# Reshaping a minibinder against a DUF86 protein

The target was a DUF86 domain-containing protein from Halorubrum.

Target sequence: MSLQSAYREDLRELVAALDDRGIFRPGEREAWDEGIEQADDMSELMMTGEALHAAMVDREGVDEVVSEHTEERTQAFV

Starting binder: MLSEEEREALEFLEERLRLLKDPDAPVSPEYLRRVEEMRAEAAELARRRSPWPEGLAPRLGALAERLRERRRRSR

Here is the predicted structure of the unmutated complex.
Amino acid sequence: MSLQSAYREDLRELVAALDDRGIFRPGEREAWDEGIEQADDMSELMMTGEALHAAMVDREGVDEVVSEHTEERTQAFV
Amino acid sequence: MLSEEEREALEFLEERLRLLKDPDAPVSPEYLRRVEEMRAEAAELARRRSPWPEGLAPRLGALAERLRERRRRSR
């Protein structure tokens, strides 16, 4: 699995985790899924990831989701 | 072996996660500068073809503003 594919999958899983915790407004999950799919290279994926950062930075509960997500992913990256 | 792009991607991912987990973590001036560059790149990309959902450039601009405020508060 390439790093690009792993990065994309990481974003998809984070988006799913955020959705499961009710963080997203109606329609946001689908918009993020589509944006992640449309990113054609590593640079576009990185922009998408930082845009997700921007959208999530002030939302309640995100720190818990990100902590749990990071623990599940530590083995995949390190 | 990681390319430069891949190494940068992992650095961004790591910094993003660190900052999302801890609202008091200090913001690297280099990270802020790179986010500002990304905003400009996203704005140019949006002009040339369909923007990604949620408007990437406005979101990156909002992130940069919050990081500037966080650095000002942290010194």

Every structure and change in binding described here was predicted by computation rather than measured.

## 1. p.Glu41Trp

The first swap put tryptophan in the binder's second helix, where Glu41 grazed target Ser43 and Met47. Carrying it, the binder was predicted to interact far more weakly than its parent, the starting design, which was retained. No reliable pose emerged, though the bulky ring may have been hard to accommodate.

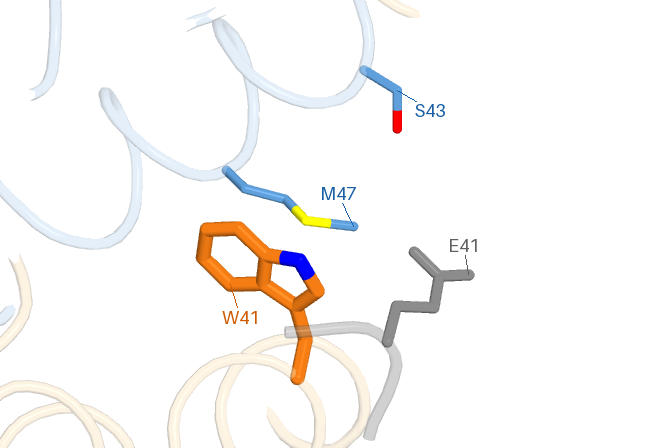
The p.Glu41Trp swap beside target Ser43 and Met47, with the old side chain gray, the new one orange and target residues blue. Only one of the repeated predictions is pictured each time, with dashes for its possible hydrogen bonds; the description keeps to bonds found in a majority of the models.

## 2. p.Pro53Phe/p.Ala62Gly

In the binder's third helix, Pro53 brushed target Gly35, while Ala62 had no consistent partner. The model suggested that these swaps enhanced recognition, and this candidate became the parent.

Phe53 lay against target Met47, as binder Leu45 now did. Binder Arg49 gained a hydrogen bond to the backbone of target Gln38, while the first helix lost some packing. Covering the greasy methionine plausibly helped, but neither swap was tested alone.

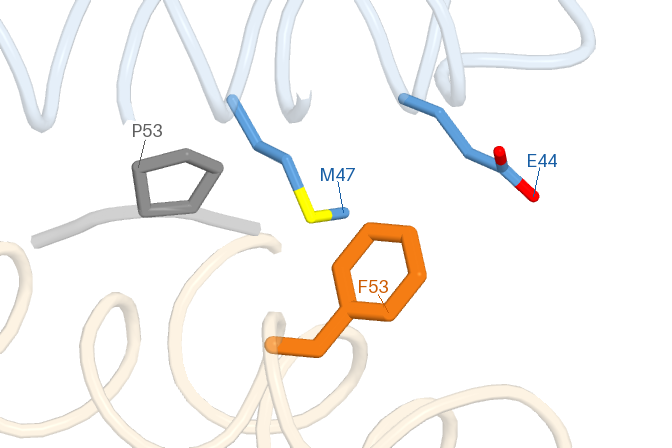
The p.Pro53Phe swap near target Glu44 and Met47, with the old binder laid onto the new pose.

## 3. p.Lys21His

Lys21, in the binder's first helix, made no lasting target contact in the parent. Histidine was predicted to be binding-neutral and was not kept. Its ring rested on target Thr70, a contact that apparently added little.

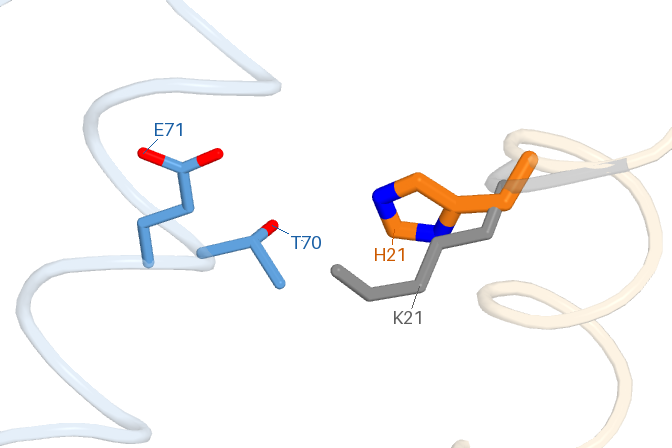
The p.Lys21His swap beside target Thr70 and Glu71.

## 4. p.Glu41Lys/p.Arg49His

Along the binder's second helix, Glu41 now hydrogen-bonded to target Ser43. Binder Arg49 formed salt bridges with target Asp40 and Glu44, besides its bond to the Gln38 backbone. The candidate was flagged as probably looser than the parent, which stayed.

Lys41 packed against target Met47, but His49 found no regular partner. Shorter and mostly uncharged, histidine likely served the acidic patch poorly, although the lost Ser43 bond may also have mattered.

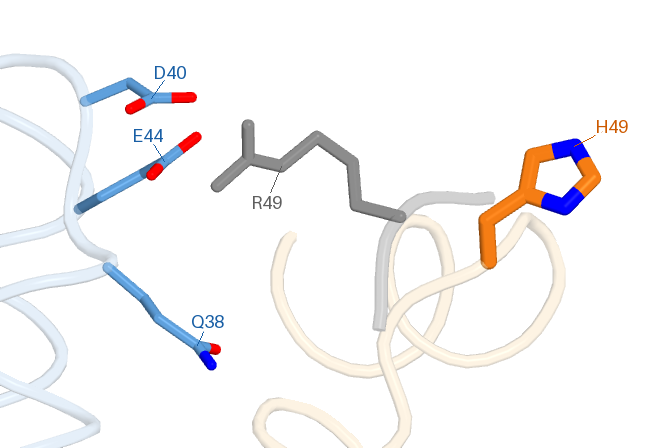
The p.Arg49His swap with target Gln38, Asp40 and Glu44.

## 5. p.Arg39Lys

Binder Arg39, also in the second helix, had no stable contact with the target. Lysine was computed to be neutral for binding, so the parent stood. It did not engage the target either, and keeping the positive charge probably made this a mild change.

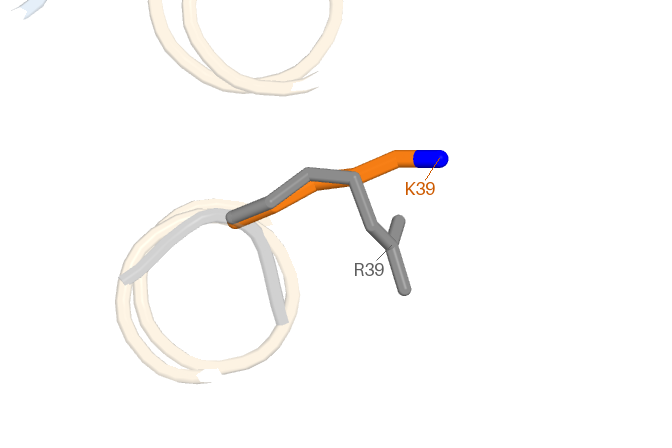
The p.Arg39Lys swap, with no target residue near enough to draw.

## 6. p.Leu20His

Leu20 in the binder's first helix lightly touched target His53, Val66 and Thr70. With histidine there, the modelled interaction roughly matched the parent's, and leucine stayed. His20 packed against target Asp63 and Val66 and hydrogen-bonded to Ser67. That bond may have merely replaced one to water.

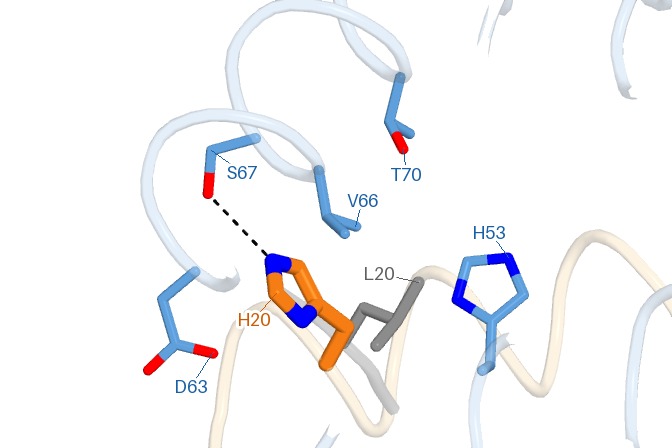
The p.Leu20His swap among target His53, Asp63, Val66, Ser67 and Thr70.

## 7. p.Arg16His/p.Glu41His

From the binder's first helix, Arg16 formed a salt bridge with target Glu50 and hydrogen bonds to Tyr7 and His53. Binder Glu41 bonded to target Ser43. The model suggested that the paired swaps severely hindered recognition, and both were dropped. The candidate could not be placed with confidence. Losing those polar links was a plausible cause, but the swaps' effects could not be separated.

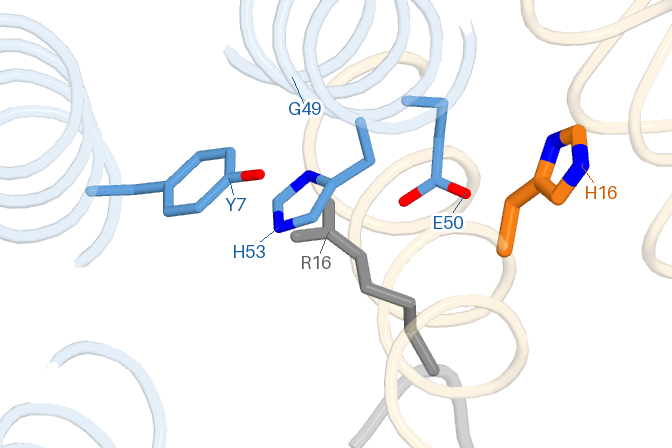
The p.Arg16His swap near target Tyr7, Gly49, Glu50 and His53, with the candidate laid onto the parent's pose.

## 8. p.Met38Phe

Met38 in the binder's second helix lay against target Met46, Met47 and Glu50. Phenylalanine was a predicted gain for binding, making this candidate the parent. Phe38 kept both methionine contacts and also reached target Ser43. Its broad, rigid ring probably covered this hydrophobic surface better than a flexible chain had.

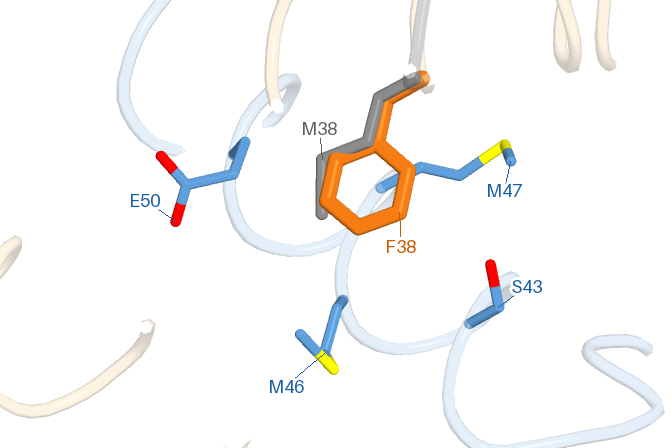
The p.Met38Phe swap against target Ser43, Met46, Met47 and Glu50.

## 9. p.Arg16Thr

Binder Arg16, still linked to target Tyr7, Glu50 and His53, was now replaced alone. The prediction flagged this candidate as probably far looser, and the parent remained.

Thr16 hydrogen-bonded to target Glu50, but the salt bridge was gone. The pose shifted, and each binder helix lost some packing. A short, neutral side chain apparently could not replace arginine's reach and charge.

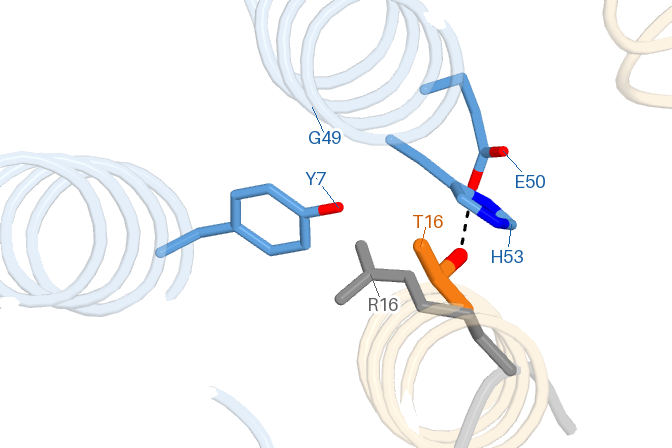
The p.Arg16Thr swap with target Tyr7, Gly49, Glu50 and His53.

## 10. p.Glu41Tyr/p.Trp52Leu

Binder Glu41 bonded to target Ser43, while Trp52 in the binder's third helix rested on target Trp32, Gly35 and Thr48. The combination was computed to be strongly unfavorable for binding and was discarded. It gave no dependable pose. Tyrosine may have crowded the interface, or leucine may have left a gap.

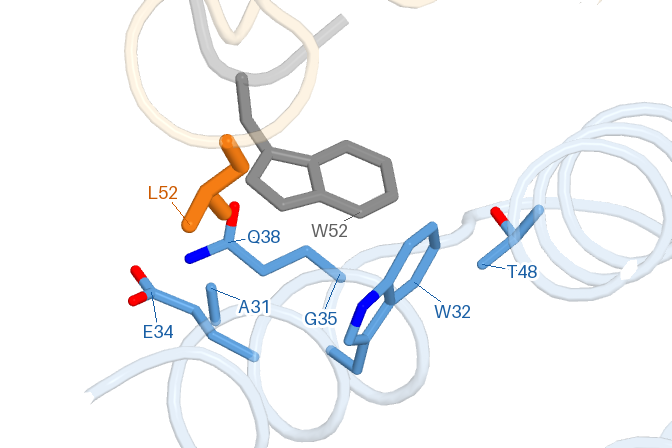
The p.Trp52Leu swap amid target residues including Trp32, Gly35 and Thr48.

## 11. p.Leu63Lys

Leu63 in the binder's third helix only skimmed target Glu50 and Ala54. Carrying lysine, the binder was expected to interact about as strongly as the parent, which was kept. Lys63 formed a salt bridge with target Glu50 and packed against Ala54. The cost of stripping water from the charges may have cancelled any benefit.

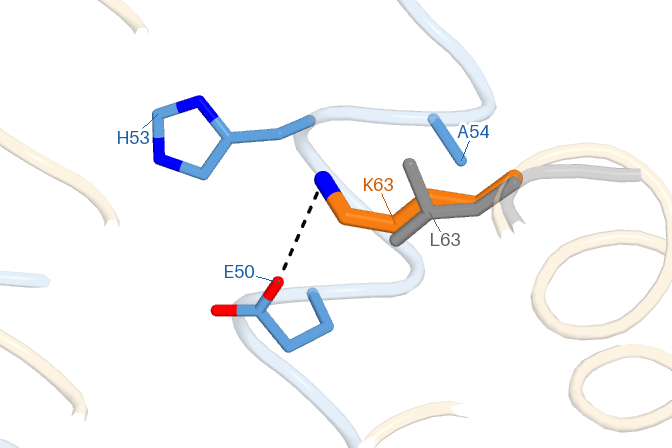
The p.Leu63Lys swap near target Glu50, His53 and Ala54.

## 12. p.Leu13Met/p.Arg16Asn

In the binder's first helix, Leu13 leaned on target Tyr7, and Arg16 held target Tyr7, Glu50 and His53. Modelling suggested that these swaps greatly hindered recognition, so neither was carried forward.

Met13 touched target Tyr7 and Met42, while Asn16 hydrogen-bonded to target His53 and the Gly49 backbone. As with threonine, the missing salt bridge was a likely cause, though a contribution from Met13 could not be excluded.

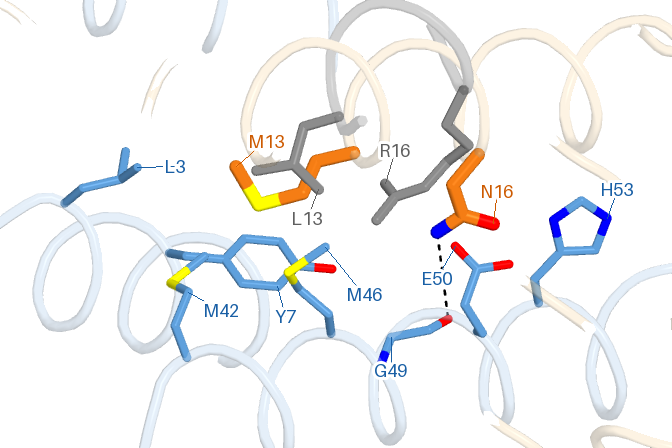
The p.Leu13Met/p.Arg16Asn swaps with target residues including Tyr7, Met42, Gly49, Glu50 and His53.

## 13. p.Leu60Val

Leu60 in the binder's third helix sat against target Glu50 and Ala51. Valine was a large predicted loss for binding, leaving the parent in place. No trustworthy pose was available to explain this. Valine is shorter and its branching suits helices less well, so either packing or helix stability might have suffered.

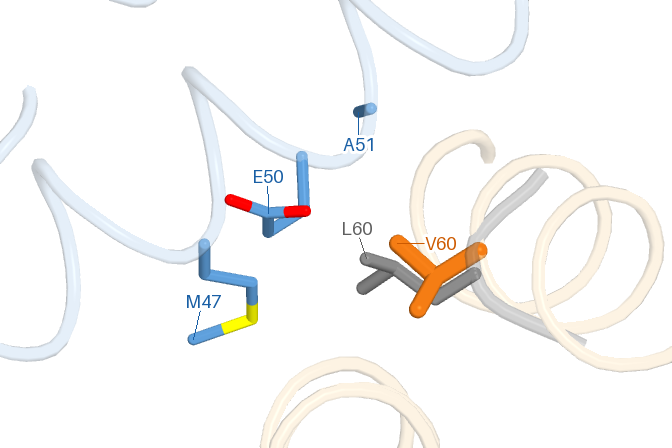
The p.Leu60Val swap beside target Met47, Glu50 and Ala51.

## 14. p.Tyr31Phe

Tyr31 in the binder's second helix hydrogen-bonded to target Glu50, and this swap removed its hydroxyl. The candidate was flagged as probably tighter in the model and became the parent.

Phe31 only grazed target Glu50, while binder Leu13 gained packing with target Met46, and binder Leu63 with Glu50. Binder Arg16 kept its salt bridge but lost its packing against Glu50 and its hydrogen bonds to target Tyr7 and His53. These mixed changes did not clearly explain the gain.

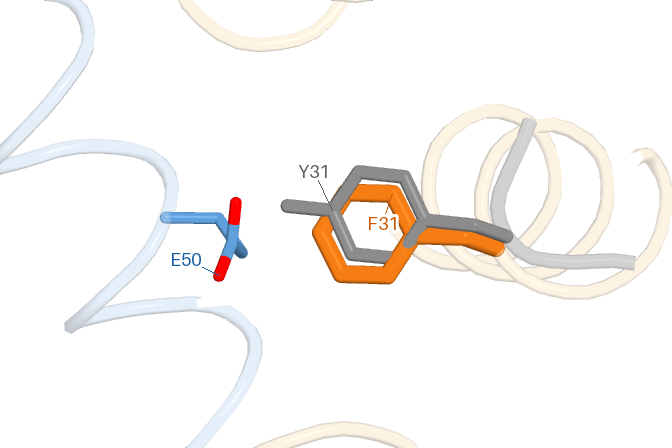
The p.Tyr31Phe swap next to target Glu50.

## 15. p.Leu56Arg

Leu56 in the binder's third helix nestled among target Trp32, Met47 and Ala51. Arginine was predicted to be highly unfavorable for binding and was not adopted. The pose was uncertain, but a long, charged side chain probably fitted these nonpolar surroundings poorly.

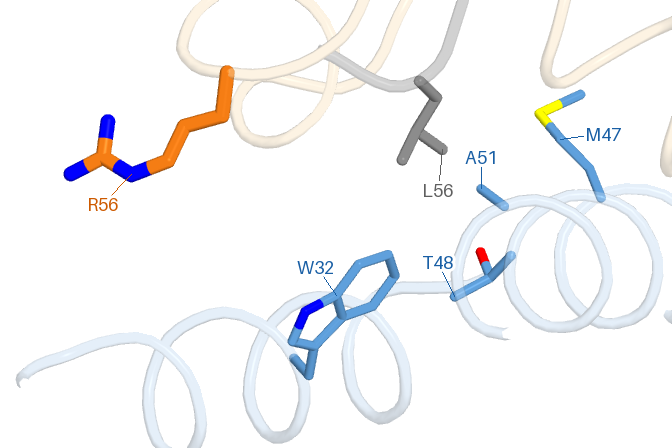
The p.Leu56Arg swap near target Trp32, Met47, Thr48 and Ala51, with the candidate laid onto the parent's pose.

## 16. p.Ala42Phe

Ala42 in the binder's second helix made glancing contact with target Met47. With phenylalanine there, the computed interaction was far weaker than the parent's, so alanine stayed. No convincing pose emerged. The site may have had room only for a small side chain, since light contact need not mean empty space.

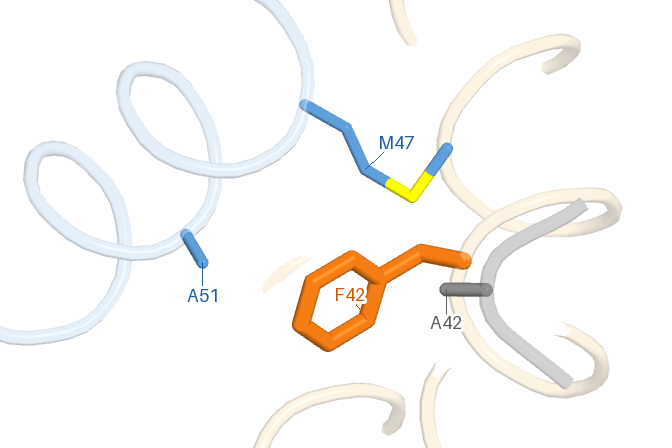
The p.Ala42Phe swap beside target Met47 and Ala51.

## The resulting design

The best design was candidate 14, carrying p.Tyr31Phe/p.Met38Phe/p.Pro53Phe/p.Ala62Gly. It was predicted to bind far better than the starting binder, with a confidently modelled interface.

Final binder: MLSEEEREALEFLEERLRLLKDPDAPVSPEFLRRVEEFRAEAAELARRRSPWFEGLAPRLGGLAERLRERRRRSR

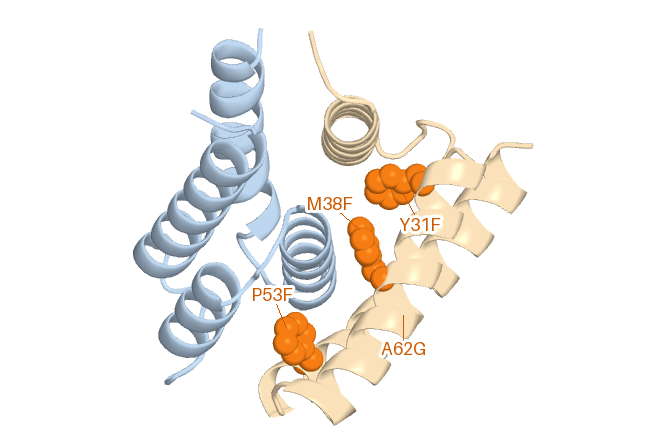
The final complex, with the target pale blue, the binder pale orange and side chains that differ from the start as orange spheres.

## What this target wants from a binder

The predictions favored hydrophobic cover over target Met46 and Met47. Binder Phe38 spanned both, with Ala9, Phe12 and Leu13 on the former and Leu45, Phe53 and Leu56 on the latter. Binder Trp52 and Leu60 extended the packing to target Trp32 and Ala51, respectively. At binder position 31, phenylalanine was preferred to tyrosine.

Among polar contacts, the predictions most clearly favored binder Arg16 opposite target Glu50. They also supported keeping binder Arg49 by target Asp40 and Glu44, and binder Glu41 by target Ser43, although Arg49, like Trp52, was only changed alongside another residue.

The changes to avoid, by these predictions, were large rings at binder positions 41 and 42, arginine at 56, valine at 60 and shorter, neutral residues at 16. Added contacts from histidine at 20 or 21, or lysine at 63, brought no predicted advantage.